Mutations in a nanobody designed against a cyclic nucleotide-binding domain

The target is a cyclic nucleotide-binding domain-containing protein from Actinomycetota.

Target sequence: MLTEIHHLREFKIFEELNERELEVIASIANTDEVETGTILTRVGTSPSTLYLIMKGLVSIMTSGPEGEQVTVDQVGPGHIVGWSALTGTQMYTASTVTAEPSTLIVINGRKLRQIFEVNNHIGYRVLKGIGYTLARRMAAIETKIAVNSGGKG

Starting nanobody, numbered sequentially along the chain: QVQLVESGGGLVQAGGSLRLSCAASERSISRYDMGWFRQAPGKEREFVAAIKRAFSNTDYADSVKGRFTISRDNNKNTISLQMNSLKPEDTAVYYCAAAEDAIFHRSPESWDHWGQGTQVTVSS

All structures and outcomes described here are computed predictions, not measurements.

The first variant carries Ala54Met in CDR2 of the nanobody, where alanine only grazes target Glu10, Pro77 and Gly78. Predicted affinity falls sharply, and the starting design remains the baseline. The mutant cannot be placed on the target with confidence, so its contacts are unknown. One possibility is that the site has too little room for methionine.

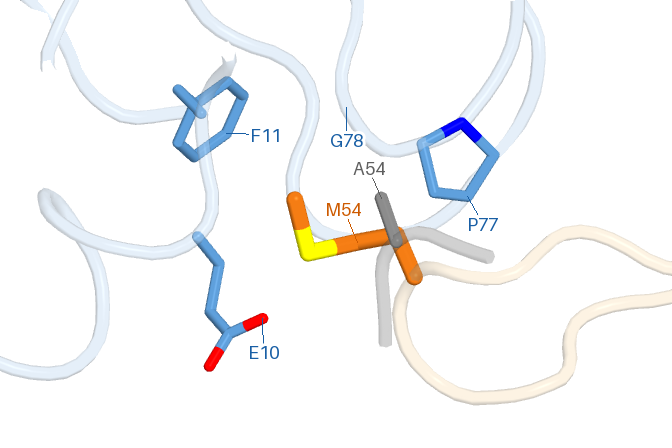
Ala54Met is shown with the old side chain in gray, the new one in orange, and target Glu10, Phe11, Pro77 and Gly78 in blue. Each close-up shows one of several predicted models, with close polar atoms joined by dashes; the text counts only contacts that most of the models share.

Asn57Ser changes a CDR2 residue that hydrogen-bonds to the backbone of target Met54 and rests against target Lys55 and Pro77. The variant scores above the baseline and replaces it. Serine keeps only the Pro77 contact, and binder Lys52 loses its own contact with that proline. These losses do not explain the gain.

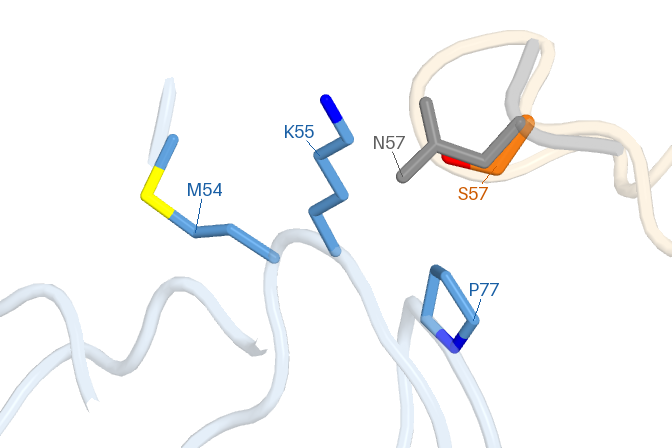
Asn57Ser is shown beside target Met54, Lys55 and Pro77.

In CDR3, His105Gln replaces a histidine in marginal contact with target Leu57, Gln74 and Gly76. Predicted affinity is essentially unchanged, and histidine stays. Glutamine lies against Leu57 and hydrogen-bonds to the Gly76 backbone, which may only repay the cost of taking its amide out of water.

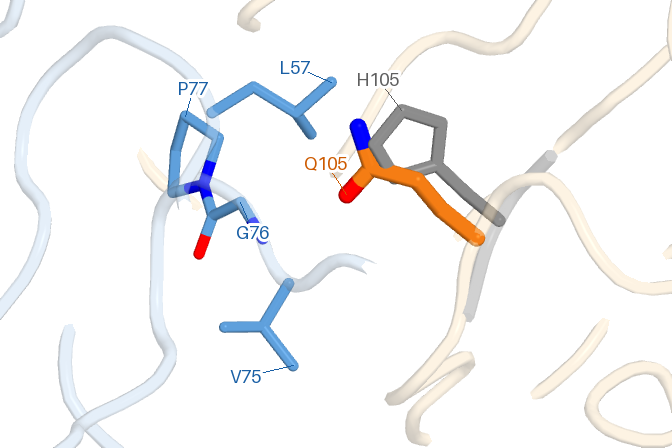
His105Gln appears with target Leu57, Val75, Gly76 and Pro77.

Thr58Leu + Ile103Val alters a CDR2 threonine with no lasting target contact and a CDR3 isoleucine that touches target His79 and Arg137. The pair is predicted to strengthen binding, and both mutations are carried forward. Val103 keeps those contacts and adds target Arg136, while binder Lys52 regains target Pro77. Leu58 makes no persistent contact. The smaller valine may seat the loop better, but an indirect contribution from leucine cannot be excluded.

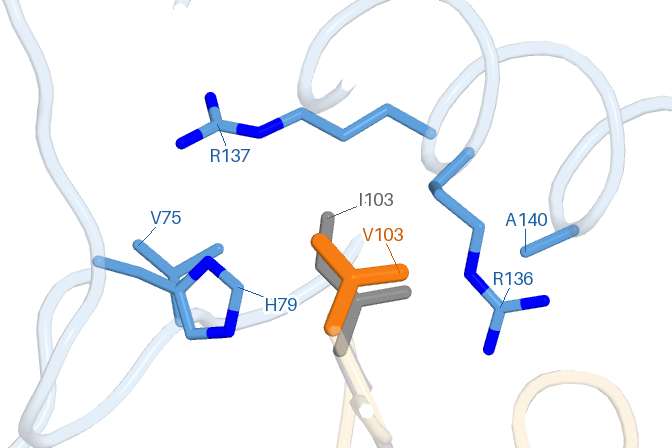
Ile103Val is shown among target Val75, His79, Arg136 and Arg137.

Phe104Val replaces a CDR3 ring that lies against target Asp73, Val75, Arg137, Ala140 and Ile141. The calculation strongly disfavors it. Valine reaches only Asp73. Elsewhere, binder Arg106 loses target Leu57, while binder Val103, Glu109 and Ser110 gain contacts with target Thr133, Ala140 and Arg136, respectively. Valine is probably too short to span the target's strand and helix as the ring does.

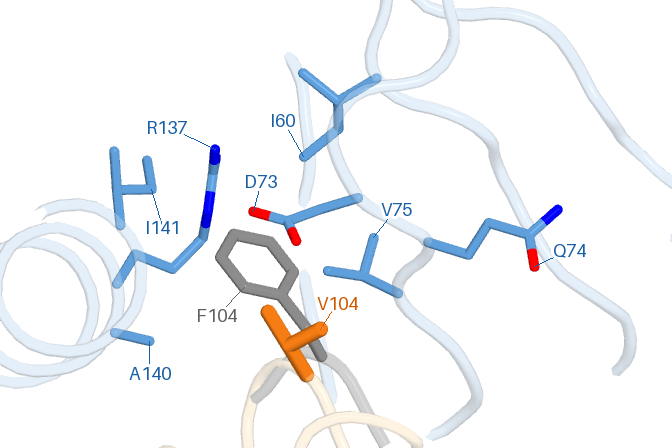
Phe104Val is drawn with target Asp73, Val75, Arg137, Ala140 and Ile141.

Phe104His + Ser107Asn changes the same ring together with a CDR3 serine that hydrogen-bonds to target Asp73. This variant scores far below the baseline. His104 hydrogen-bonds to Asp73 but loses the ring's other partners, and Asn107 has no stable contact. Binder Lys52 and Val103 also lose target Pro77 and Arg136, respectively. A polar ring may suit the largely nonpolar site poorly, although the two mutations' effects cannot be separated.

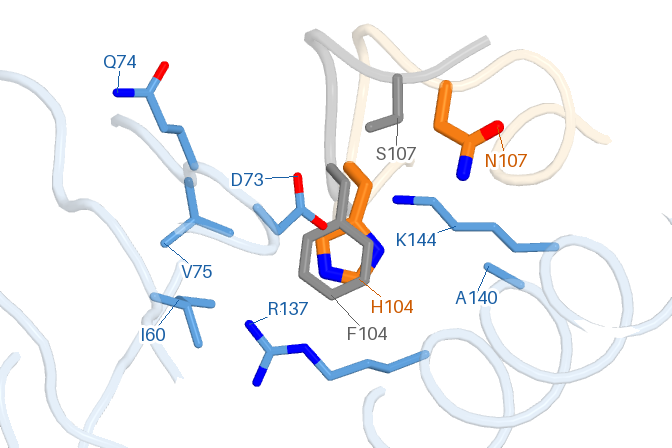
Phe104His + Ser107Asn is shown with target Asp73, Val75, Arg137, Ala140 and Lys144.

Lys52Ile substitutes the CDR2 lysine that leans on target Pro77. Predicted affinity rises, and the variant becomes the baseline. Isoleucine only brushes the proline, so added contact does not account for the result. Removing a flexible, charged side chain that has no salt-bridge partner on the target may lower the cost of forming the interface.

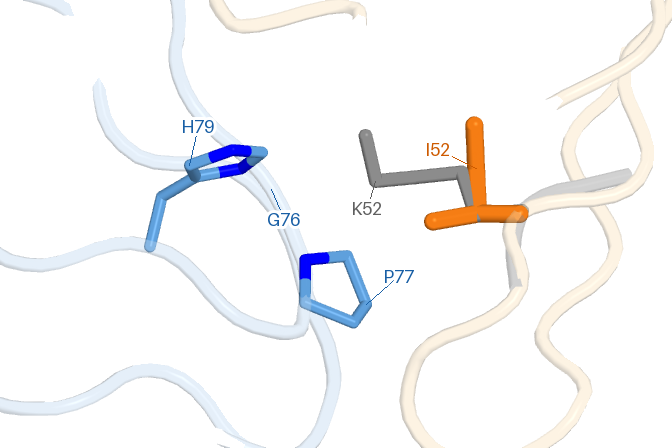
Lys52Ile appears next to target Gly76, Pro77 and His79.

In Val103Asp + Glu109Gln, the outgoing valine contacts target His79, Arg136 and Arg137, and the CDR3 glutamate contacts target Thr143 and Lys144. The variant scores about level with the baseline and is not retained. Asp103 forms a salt bridge with Arg137 and keeps His79 but loses Arg136, while Gln109 adds target Ala140. The new charge pair may be offset by the cost of partly burying a carboxylate.

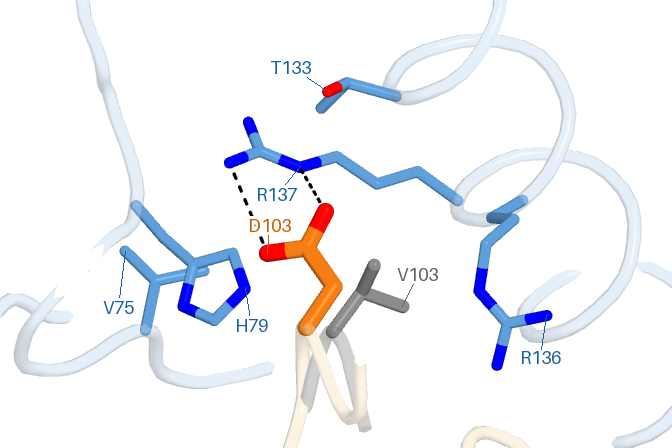
Val103Asp is shown with target His79, Thr133, Arg136 and Arg137.

Ser107Tyr puts an aromatic side chain in place of the serine bonded to target Asp73. The mutation is predicted to weaken binding. Tyrosine lies along target Asp73 and Gln74 without the hydrogen bond, and binder Phe104 loses target Ile141. The extra bulk appears both to sacrifice a polar contact and to disturb the nearby ring.

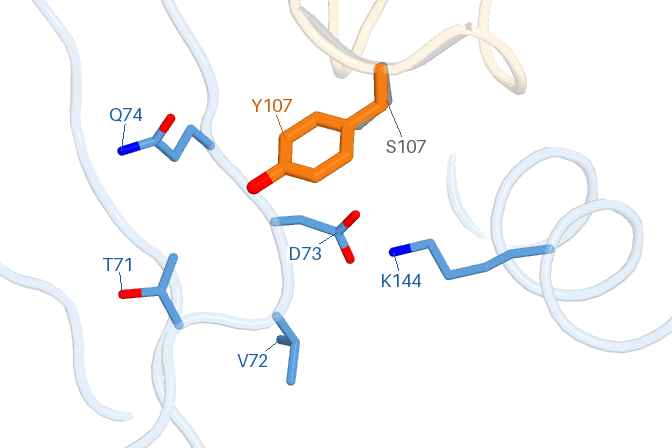
Ser107Tyr is drawn beside target Asp73, Gln74 and Lys144.

Phe104Leu exchanges the ring between target Val75 and the helix bearing Ile141 for a branched aliphatic group. Predicted affinity falls. Like valine and histidine, leucine retains only target Asp73, and a new hydrogen bond from binder Arg106 to target Gln74 does not make up the difference. Hydrophobicity alone seems insufficient without the reach and flat face of phenylalanine.

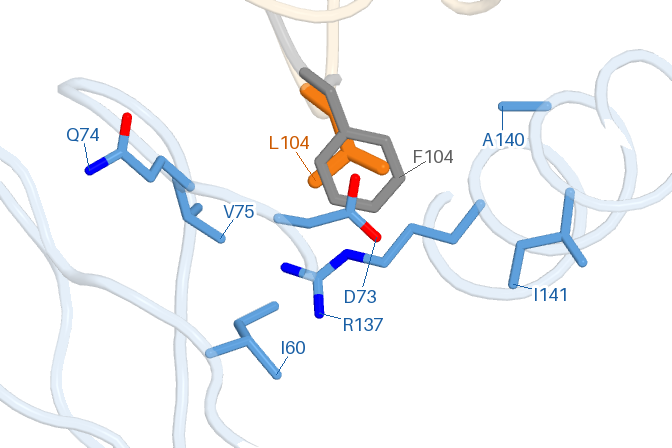
Phe104Leu is shown among target Asp73, Val75, Arg137, Ala140 and Ile141.

Ser110Ala removes the hydroxyl from a CDR3 residue that lightly touches target Arg136 and Ala140. The calculation shows no clear preference, so serine is kept. Alanine makes the same faint contacts, suggesting that the hydroxyl contributes little.

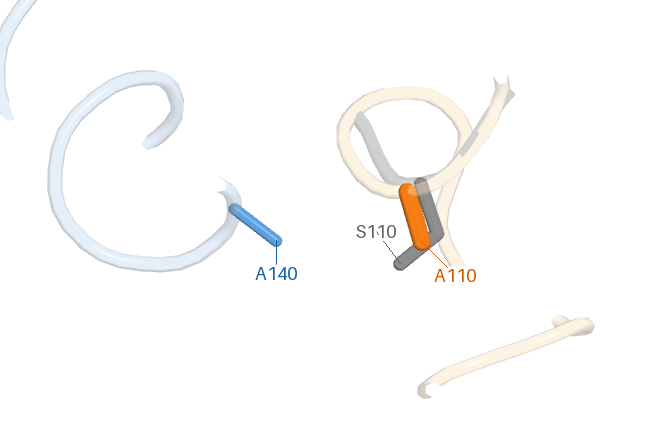
Ser110Ala appears with target Ala140.

Ile52Phe + Ala102Met enlarges two residues that make only glancing contacts, Ile52 with target Pro77 and Ala102, in CDR3, with target His79 and Arg136. The combination is predicted to diminish binding greatly. Phe52 sits against target Gly76 and Pro77, and the Met102 backbone hydrogen-bonds to His79. Binder Asp101 trades its bond to His79 for a salt bridge with target Lys12 and a hydrogen bond to target Tyr132. Binder Ser57 gains a bond to the target Met54 backbone, while binder Arg106 leaves target Leu57. The added bulk may force a less favorable loop arrangement, but neither mutation can be singled out.

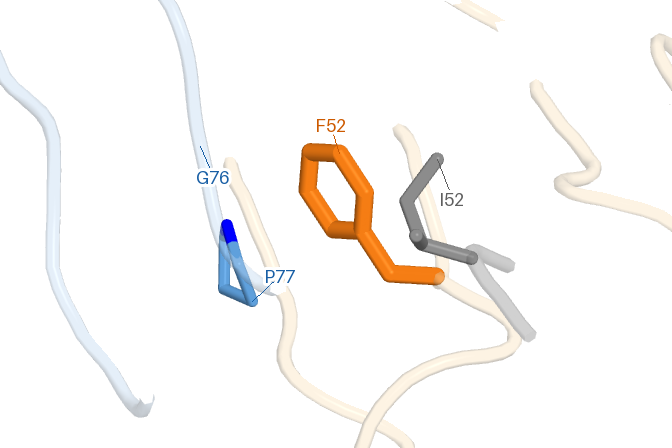
Ile52Phe is shown next to target Gly76 and Pro77.

His105Asn replaces the histidine that skims target Leu57, Gln74 and Gly76. It scores below the baseline. Asparagine hydrogen-bonds to the Gly76 backbone, and binder Arg106 gains a salt bridge with target Glu100, so the new contacts do not explain the decline. Unlike the tolerated glutamine, the shorter amide misses Leu57, which may be the relevant difference.

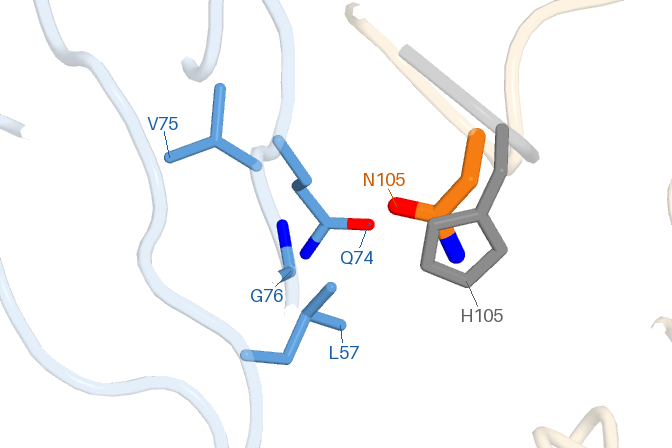
His105Asn is drawn with target Leu57, Gln74, Val75 and Gly76.

Arg106Trp changes the CDR3 arginine that rests on target Leu57. Predicted affinity falls steeply. Tryptophan contacts target Gln74 instead, perhaps because its rigid ring cannot follow the path of the flexible arginine. It also removes a positive charge in the vicinity of target Glu100.

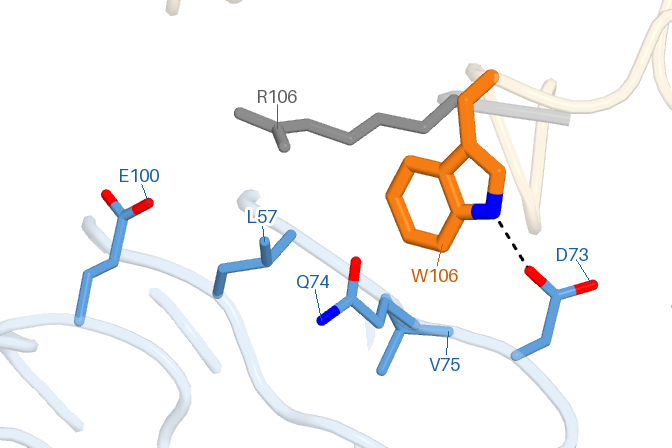
Arg106Trp appears with target Leu57, Gln74 and Glu100.

Phe55Asn replaces a CDR2 residue that contacts target His7, Glu10, Phe11 and Met54 and bonds to Glu10 through its backbone. The mutation is strongly disfavored by the calculation. Asparagine preserves the backbone bond and the Glu10 contact but loses the rest. This suggests that the position's value lies mainly in the surface covered by the ring.

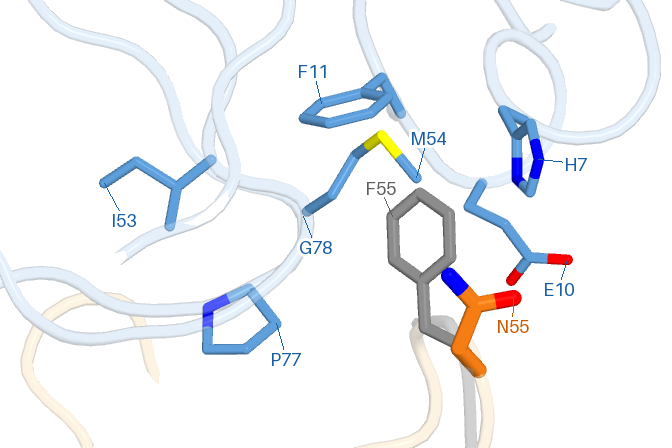
Phe55Asn is shown among target His7, Glu10, Phe11 and Met54.

Glu109Gln, now on its own, neutralizes the glutamate lying against target Thr143 and Lys144. Predicted affinity holds about steady, and the baseline stands. Glutamine keeps both contacts and again adds target Ala140, so the charge seems dispensable. The result also suggests that Val103Asp is roughly neutral in the earlier pair.

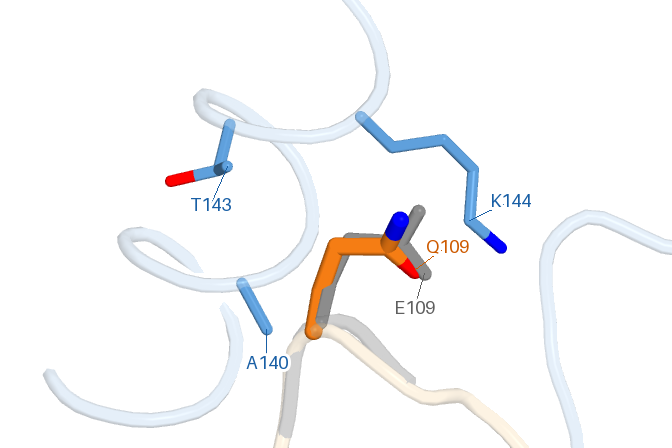
Glu109Gln is drawn beside target Ala140, Thr143 and Lys144.

The best design carries Lys52Ile + Asn57Ser + Thr58Leu + Ile103Val. It scores far above the starting nanobody, and its interface is predicted with confidence.

Final sequence: QVQLVESGGGLVQAGGSLRLSCAASERSISRYDMGWFRQAPGKEREFVAAIIRAFSSLDYADSVKGRFTISRDNNKNTISLQMNSLKPEDTAVYYCAAAEDAVFHRSPESWDHWGQGTQVTVSS

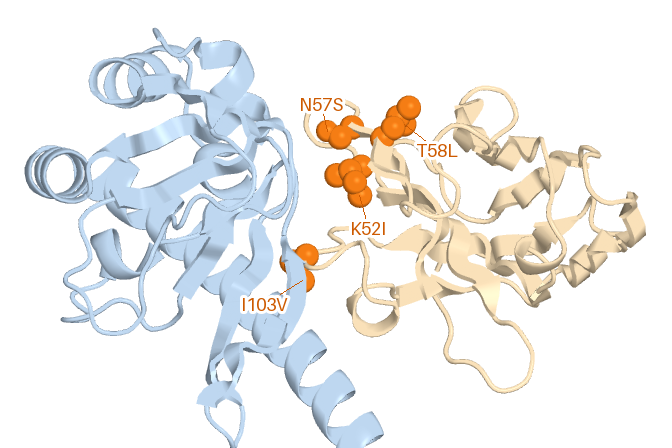
The final complex is shown with the target in pale blue, the binder in pale orange and the side chains that differ from the start as orange spheres.

Against this target, the predictions favor a binder with two aromatic anchors. Phe55 covers the patch formed by target His7, Glu10, Phe11 and Met54, while Phe104 bridges the target strand at Asp73 and Val75 and the helix at Arg137, Ala140 and Ile141. Nearby, they favor a flexible Arg106 against target Leu57 and a small Ser107 hydrogen-bonded to target Asp73. Binder Asp101 bonds to target His79 and Arg136 in the model, although no variant tests it directly.

Around target Pro77, the calculation prefers modest binder side chains: isoleucine at 52, alanine at 54 and serine at 57. Val103 is favored together with Leu58, position 105 accepts histidine or glutamine, and positions 109 and 110 tolerate the conservative changes tried. The predictions argue against shrinking either anchor, placing asparagine at 105, adding bulk at 54, 106 or 107, or enlarging 52 and 102 together. An extra hydrogen bond or salt bridge does not by itself signal higher predicted affinity.